# Computed interface variation in a nanobody directed at a RidA family protein from *Helcobacillus massiliensis*

The surface covered by the binder combined one face of a helix, the loop that follows it, and an exposed stretch of strand. The helix offered apolar side chains interspersed with acidic ones, the loop was rich in proline and polar groups, and the strand presented backbone hydrogen-bonding groups alongside an arginine. The target was a RidA family protein from *Helcobacillus massiliensis*, and the sequence used may be a single domain of it. The binder was a nanobody of 120 residues. No laboratory measurements were made: the structures and the effects on binding are all computational predictions.

Target sequence: MNRRTPRPVGPCAQPAQYSGGTMPDGIAAQTKQTLKNVEAILAEAGCTLDDALKVTVHLADLDDFAGFDAAYAPFFTEPRSVRTTVGSALLGGILVEIDVIARRRD

Starting nanobody sequence: QVQLQESGGGLVQAGGSLRLSCAASGSIFRILSSGWYRQAPGKQRELLASIINNGKIFYADSVKDRFTISRDNAKNTVYLQINSLKPEDTAVYYCNSAFFIGPRSAEDYWGQGTQVTVSS

Co-folded model of the target and the binder:
Amino acid sequence: MNRRTPRPVGPCAQPAQYSGGTMPDGIAAQTKQTLKNVEAILAEAGCTLDDALKVTVHLADLDDFAGFDAAYAPFFTEPRSVRTTVGSALLGGILVEIDVIARRRD
Amino acid sequence: QVQLQESGGGLVQAGGSLRLSCAASGSIFRILSSGWYRQAPGKQRELLASIINNGKIFYADSVKDRFTISRDNAKNTVYLQINSLKPEDTAVYYCNSAFFIGPRSAEDYWGQGTQVTVSS
Repeated sequence: MNRRTPRPVGPCAQPAQYSGGTMPDGIAAQTKQTLKNVEAILAEAGCTLDDALKVTVHLADLDDFAGFDAAYAPFFTEPRSVRTTVGSALLGGILVEIDVIARRRD
Repeated sequence: QVQLQESGGGLVQAGGSLRLSCAASGSIFRILSSGWYRQAPGKQRELLASIINNGKIFYADSVKDRFTISRDNAKNTVYLQINSLKPEDTAVYYCNSAFFIGPRSAEDYWGQGTQVTVSS
């Protein structure tokens, strides 16, 4: 695997789809919930969002970018992670998906 | 490859104004979004204002009556006019622009930041 240099931790989280109640309404609420879910997964590996090497964001509508980013920015203390944003078909009223590849702390 | 360079920061007295600029250079692609952020030491990064390719603009509530974002597409430059400055506005100000790298995918680029210091 001579082209693979990082040892990623790559949790994938989606906004909670709450079948017994309401899912978060709107891009800001879904973004916050998704990032909280990612934080929880990273914490199990001893990482935080500031350990992110690469963040991939899927938006159902790229016109939501500003609202997404307003909710996203407070979760990071370092502005240097690489982020790619992709317009994608998402199902079930999901407006955003966020995947993080993080550096393991060894 | 794209580089972003902020300018226009500096020391200003409370109540004053500055105009921040973010010039993009290099292999310029079609833009998805441009935004201005600030961060004081030990604090979370705060999105202040952004403008997306369809012209939609966002302002954070903390600044919406004092700050104005604008874009000059001919110069590949995004501006932030920051008025009625307060000591709590002291921070490093960063620009970020997301440029398309494919039909529906974009990547973020960050400037190095410009210091704004507001004295009382």

Residues are numbered sequentially along each chain, not by an antibody scheme. In the starting model, the binder's CDR1 and CDR2 faced the target helix, with Leu32 and Ser33 against target Phe65, Ile52 and Asn54 at target Asp63, and Phe58 on target Ala70. CDR3 ran beside the target strand, where Arg104, Ala106 and Asp108 formed backbone-to-backbone hydrogen bonds with target Gly87, Thr85 and Arg83. Framework residues, among them Tyr37, Gln39, Gln44 and Arg45, reached target Asp69 and the loop. This design was the first reference, and each variant below was compared with the reference standing at that point.

## 1. S105A/D108N

Both replacements lay in CDR3. Ser105 had rested on target Val86, while Asp108 had paired with target Arg83 through a backbone hydrogen bond and a salt bridge. The variant was a poorer predicted binder, so the reference was retained. Ala105 made only marginal contact with target Thr85 and Val86. Asn108 kept the backbone hydrogen bond and added another hydrogen bond to Arg83, but the salt bridge was gone. Binder Ala98 also gained contact with target Phe65. The likeliest cause is the loss of negative charge opposite Arg83, although the serine change may have contributed.

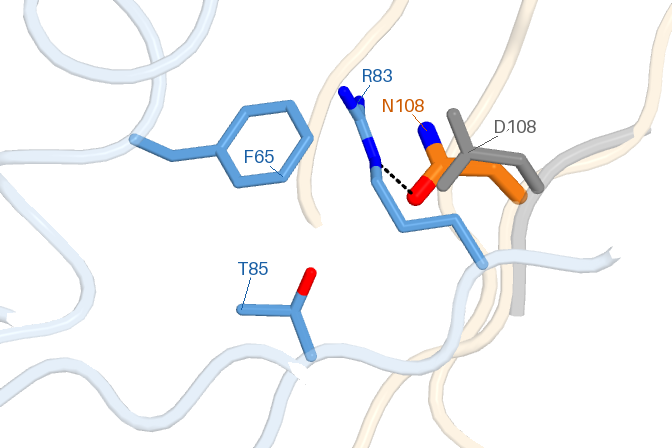
Close-up of D108N, with the old side chain in gray, the new one in orange, and target residues Phe65, Arg83 and Thr85 in blue. In every panel, a dashed line is a polar contact in that particular model; the description keeps to bonds found in a majority of the models.

## 2. S33R/F58Y

In CDR1, the small Ser33 had sat against target Phe65; in CDR2, Phe58 had covered target Ala70. Arginine and tyrosine took their places. Predicted affinity decreased greatly, and the reference did not change. The modelled complex was too uncertain for its new contacts to be read. One plausible reason is that a long, charged arginine suited the space beside Phe65 poorly, but the effect of F58Y was not separated from it.

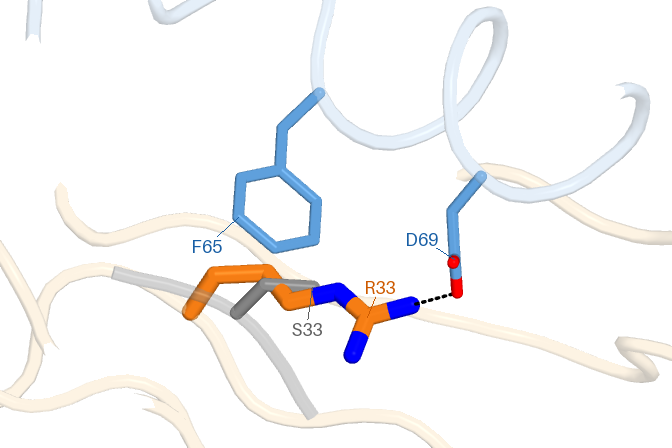
Close-up of S33R, with target residues Phe65 and Asp69.

## 3. I52K/F58Y

This variant combined the same tyrosine at position 58 with a lysine at position 52, also in CDR2. Ile52 had packed against target Asp63, and Phe58 against target Ala70. The variant was expected to be a much weaker binder and was set aside. No dependable set of contacts emerged. Lysine could in principle have paired with the acidic Asp63, yet any such benefit did not show; the loss of an apolar side chain at position 52 may have mattered more. F58Y remained a possible contributor.

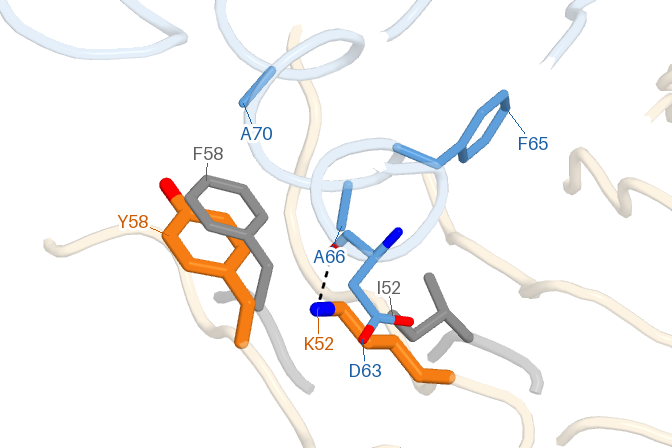
Close-up of I52K and F58Y, with target residues Asp63, Phe65, Ala66 and Ala70.

## 4. R104S/D108F

Two charged CDR3 residues were exchanged here. Arg104 had held target Gly87 through backbone pairing, a side-chain hydrogen bond to the Gly87 backbone, and packing. Asp108 had formed its backbone hydrogen bond and salt bridge with target Arg83. The replacements were expected to reduce affinity severely, and the reference stood. The placement of the variant was unreliable, so its contacts cannot be described. Phenylalanine cannot form a salt bridge with Arg83, and serine is much shorter than arginine; either loss could account for the result.

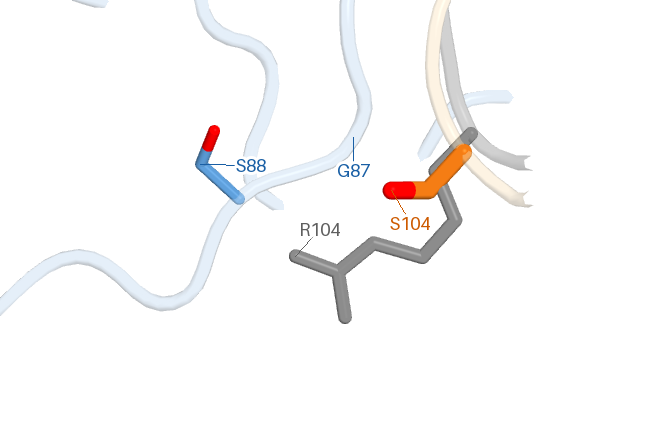
Close-up of R104S, with target residues Gly87 and Ser88.

## 5. A98Y/E107Q

Ala98, in CDR3, had been only at the edge of contact with target Phe65, whereas Glu107, in the same loop, had lain against target Thr84. Tyrosine and glutamine replaced them. The result was a far poorer predicted binder, and the reference was kept. The model gave no trustworthy picture of the altered interface. The increase in size from alanine to tyrosine is a reasonable suspect, but the variant does not isolate it from the loss of charge at position 107.

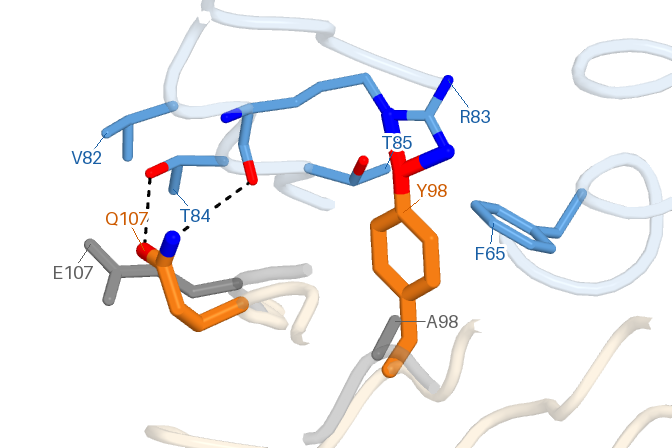
Close-up of A98Y and E107Q, with target residues Phe65, Val82, Arg83, Thr84 and Thr85.

## 6. S105Y/A106N

These neighbors sat where CDR3 followed the target strand. Ser105 had contacted target Val86, and Ala106 had shared a backbone-to-backbone hydrogen bond with target Thr85. With tyrosine and asparagine in their places, predicted affinity fell by a large margin, and the reference carried on unaltered. The new arrangement could not be modelled with confidence. Both side chains were larger than those they replaced, which may have disturbed the close approach of the loop to the strand.

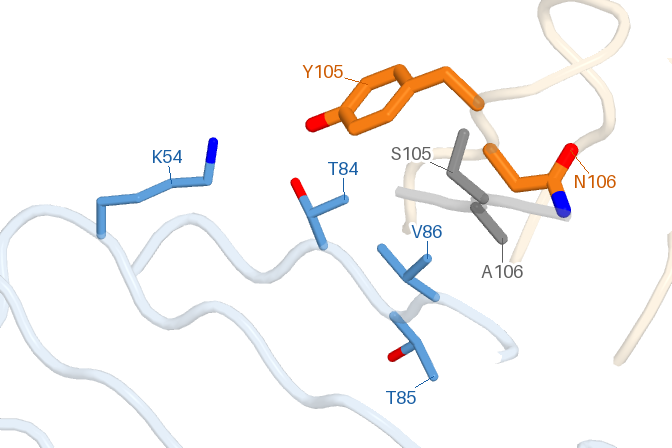
Close-up of A106N and S105Y, with the variant laid onto the reference's pose and target residues Lys54, Thr84, Thr85 and Val86 shown.

## 7. F100W/A106Q

Phe100, in CDR3, had rested on target Leu62. Ala106 had paired with target Thr85 through backbone atoms. The replacements were tryptophan at 100 and glutamine at 106. This variant was expected to be a much weaker binder, so nothing was carried forward. Its predicted position was again too doubtful to yield contacts. Because tryptophan remained aromatic and apolar, a simple loss of greasy character does not explain the outcome; the added bulk at either position might.

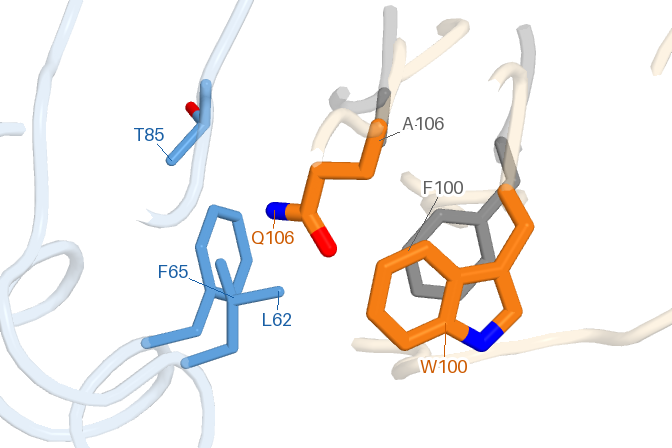
Close-up of A106Q and F100W, with target residues Leu62, Phe65 and Thr85.

## 8. S33N/I101L

Ser33 was changed to asparagine at its place beside target Phe65, and Ile101, a CDR3 residue just grazing target Thr84, was changed to leucine. The variant was a far poorer predicted binder, and the reference remained in force. No reliable contacts could be assigned to either new residue. I101L was a mild change in a peripheral side chain, so the bulkier, more polar asparagine is the likelier source of trouble, though the pair was not separated.

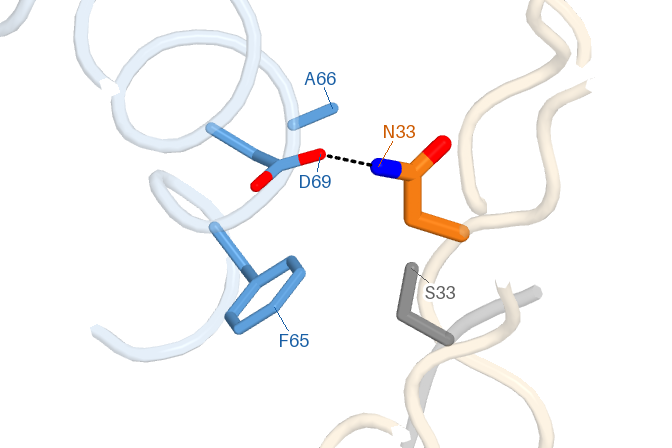
Close-up of S33N, with target residues Phe65, Ala66 and Asp69.

## 9. I52S/F100L

Two apolar residues were replaced. In CDR2, Ile52 had packed on target Asp63 and became serine; in CDR3, Phe100 had packed on target Leu62 and became leucine. Predicted affinity decreased sharply, leaving the reference as before. The computed complex did not settle into a credible interface. Both changes reduced side-chain size, and serine also removed apolar character from position 52, so lost packing is a plausible explanation.

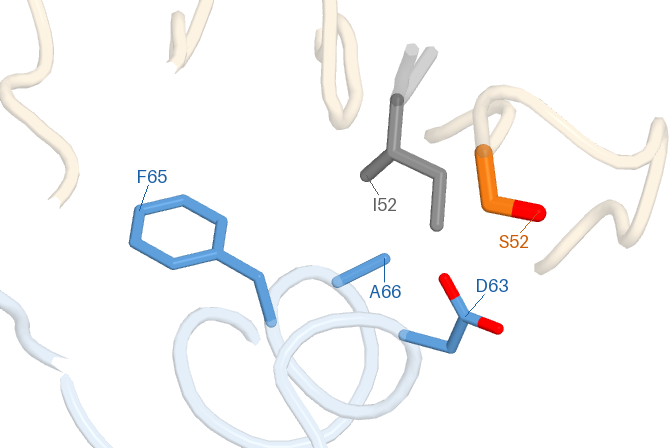
Close-up of I52S, with target residues Asp63, Phe65 and Ala66.

## 10. S50P/A98F

Ser50, in CDR2, had only skirted target Ala66, and Ala98, in CDR3, had been similarly marginal to target Phe65. Proline and phenylalanine were introduced. These replacements were expected to reduce affinity strongly, and the reference was not updated. New contacts could not be established from the model. Proline restricts the backbone and phenylalanine is much larger than alanine; either feature could have been disruptive.

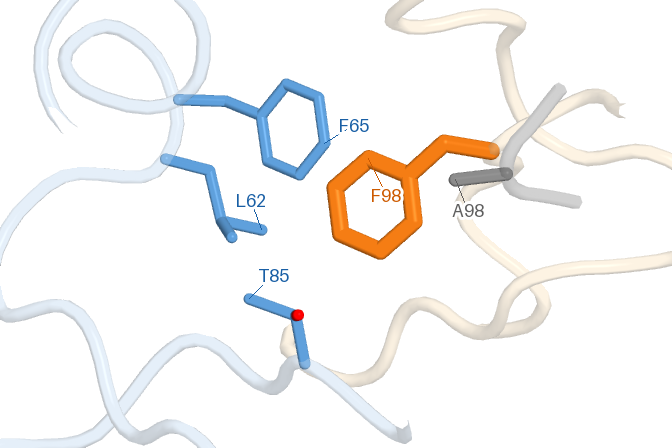
Close-up of A98F, with target residues Leu62, Phe65 and Thr85.

## 11. F100H/S105T

In CDR3, Phe100 had touched target Leu62 and Ser105 had touched target Val86. Histidine and threonine were the replacements. The outcome was a much weaker predicted binder, and the reference persisted. The variant's pose was not secure enough to interpret. Histidine is more polar than phenylalanine and so less suited to Leu62, whereas threonine is a modest change from serine; even so, the contribution of each is unknown.

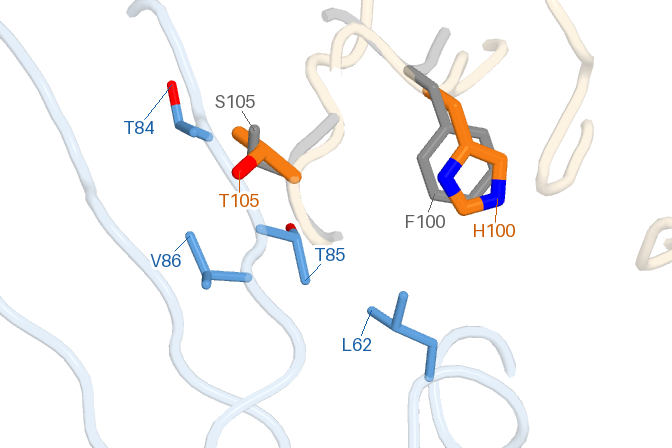
Close-up of S105T and F100H, with target residues Leu62, Thr84, Thr85 and Val86.

## 12. S50R/N53D

Both positions belonged to CDR2 and had made only slight contact: Ser50 with target Ala66, and Asn53 with target Asp63. They became arginine and aspartate. The variant was a better predicted binder and became the new reference. Arg50 now lay across target Phe65, Ala66 and Asp69 and formed a salt bridge with Asp69, despite having the like-charged target Arg83 nearby. Asp53 stood close to target Asp63, another like-charged pair. Binder Ile52 gained contact with Ala66 and Ala98 with Phe65, while Phe100 lost its contact with Leu62. The new salt bridge is the most likely source of the gain; the contacts show no clear benefit from Asp53.

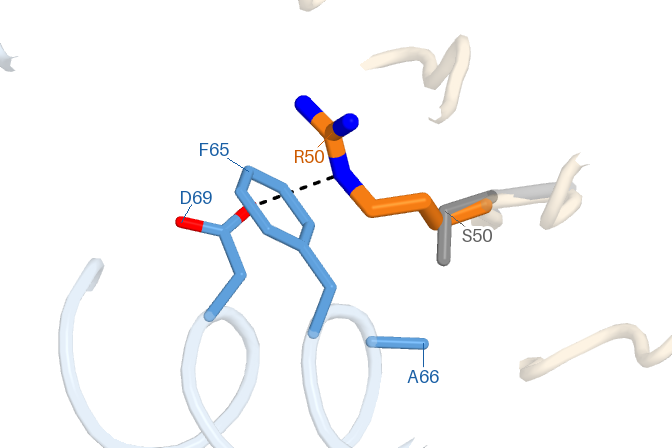
Close-up of S50R, with target residues Phe65, Ala66 and Asp69.

## 13. L32F/I52L

Leu32, in CDR1, had packed on target Leu62 and Phe65. Ile52, in CDR2, had by now come to rest on target Phe65 and Ala66. Phenylalanine and leucine were substituted. Predicted affinity increased, and this variant replaced the reference. Phe32 kept both of its predecessor's partners, while Leu52 shifted to target Asp63. Binder Phe58 gained target Ala66, and the close approach of Asp53 to Asp63 was no longer seen. Against this, Ala98 lost Phe65 and Glu107 lost its packing on Thr84. An aromatic ring against Phe65 may have helped, but the separate contributions remain unknown.

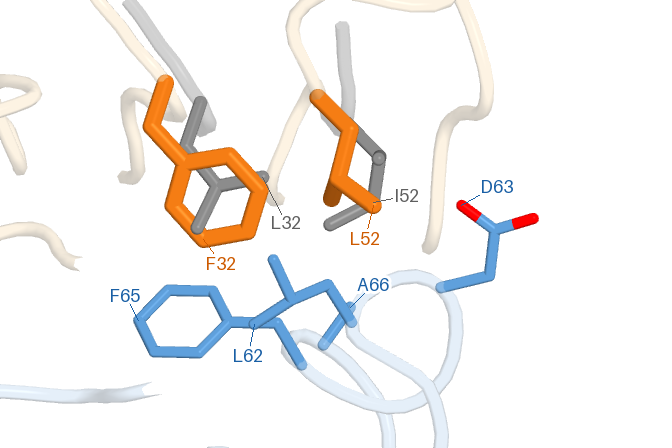
Close-up of I52L and L32F, with target residues Leu62, Asp63, Phe65 and Ala66.

## 14. S33Y/S105E

Ser33 still lay against target Phe65, and Ser105 against target Val86. Here they were changed to tyrosine and glutamate. The variant was expected to bind far less strongly, and the reference was left in place. Its contacts could not be read with any assurance. Tyrosine's size at the small Ser33 site offers a possible reason, but the variant alone could not distinguish this from an effect of Glu105.

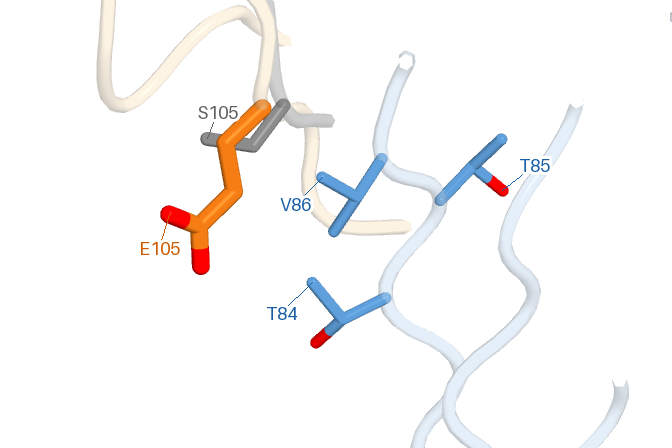
Close-up of S105E, with target residues Thr84, Thr85 and Val86.

## 15. S105E/E107D

Glutamate was again placed at position 105, where serine had touched target Val86, this time alongside aspartate at position 107, where glutamate had been peripheral to target Arg83 and Thr84. The variant was a better predicted binder and was adopted as the reference. Glu105 packed on both Thr84 and Val86, and Asp107 formed a hydrogen bond to Thr84. Added polar and packing contacts along the strand plausibly explain the improvement, without assigning it to either residue. Glu105 was evidently compatible with a favorable prediction, at least beside Asp107.

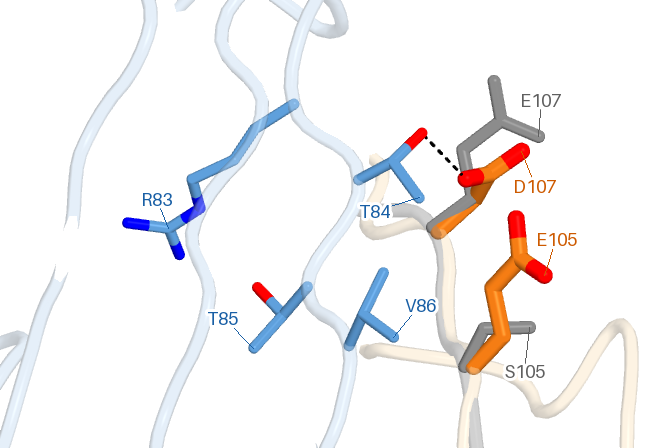
Close-up of S105E and E107D, with target residues Arg83, Thr84, Thr85 and Val86.

## 16. F29D/S33Y

Phe29, in CDR1, had no steady contact with the target, whereas Ser33 continued to sit against target Phe65. Aspartate and tyrosine replaced them. Predicted affinity dropped steeply, and the reference was unchanged. No convincing interface was obtained. Tyrosine at position 33 had now accompanied two large losses, consistent with limited room there, although F29D also exchanged an apolar residue for a charged one.

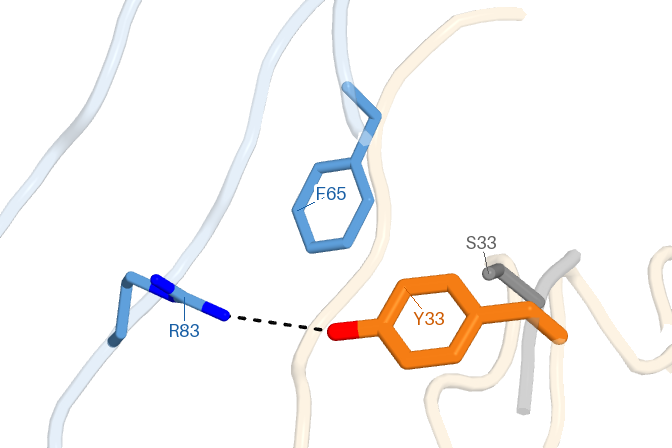
Close-up of S33Y, with target residues Phe65 and Arg83.

## Overall best design and what this target wants

The overall best was the S105E/E107D variant, which also carried L32F, S50R, I52L and N53D. It was a far better predicted binder than the starting design, and its interface was modelled with confidence.

Final nanobody sequence: QVQLQESGGGLVQAGGSLRLSCAASGSIFRIFSSGWYRQAPGKQRELLARILDNGKIFYADSVKDRFTISRDNAKNTVYLQINSLKPEDTAVYYCNSAFFIGPREADDYWGQGTQVTVSS

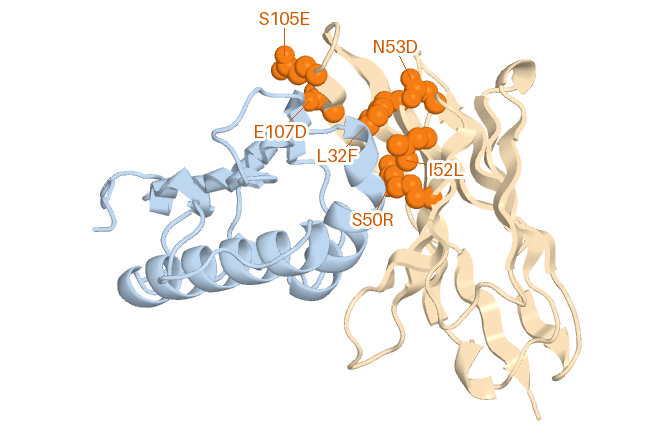
The whole final complex, with the target in pale blue, the binder in pale orange, and side chains that differ from the start as orange spheres.

The predictions favor a binder that matches the target's helix and strand separately. Toward the helix, an aromatic residue at position 32 suits Leu62 and Phe65, and a medium-sized apolar residue is favored at 52: leucine appeared in an improved variant, while lysine and serine appeared in poor ones. Arginine at 50 can pair with Asp69, and the unchanged Lys56 forms a salt bridge with Asp63 in the final model. Position 33 is best left as serine, since arginine, asparagine and tyrosine all accompanied large losses, though never alone.

Along the strand, the predictions favor retaining Arg104 at Gly87, small Ala106 at Thr85, and acidic Asp108 at Arg83. Glutamate at 105 and aspartate at 107 work as a pair near Thr84 and Val86. Large aromatics at 98, and replacements of Phe100 or Phe58, are better avoided, but these cautions rest on combined changes. Phe100 also lost its listed target contact in an improved variant, so its role remains unclear. The framework contacts with Asp69 and the loop from Pro74 to Ser81 were never varied directly; keeping them is the cautious choice.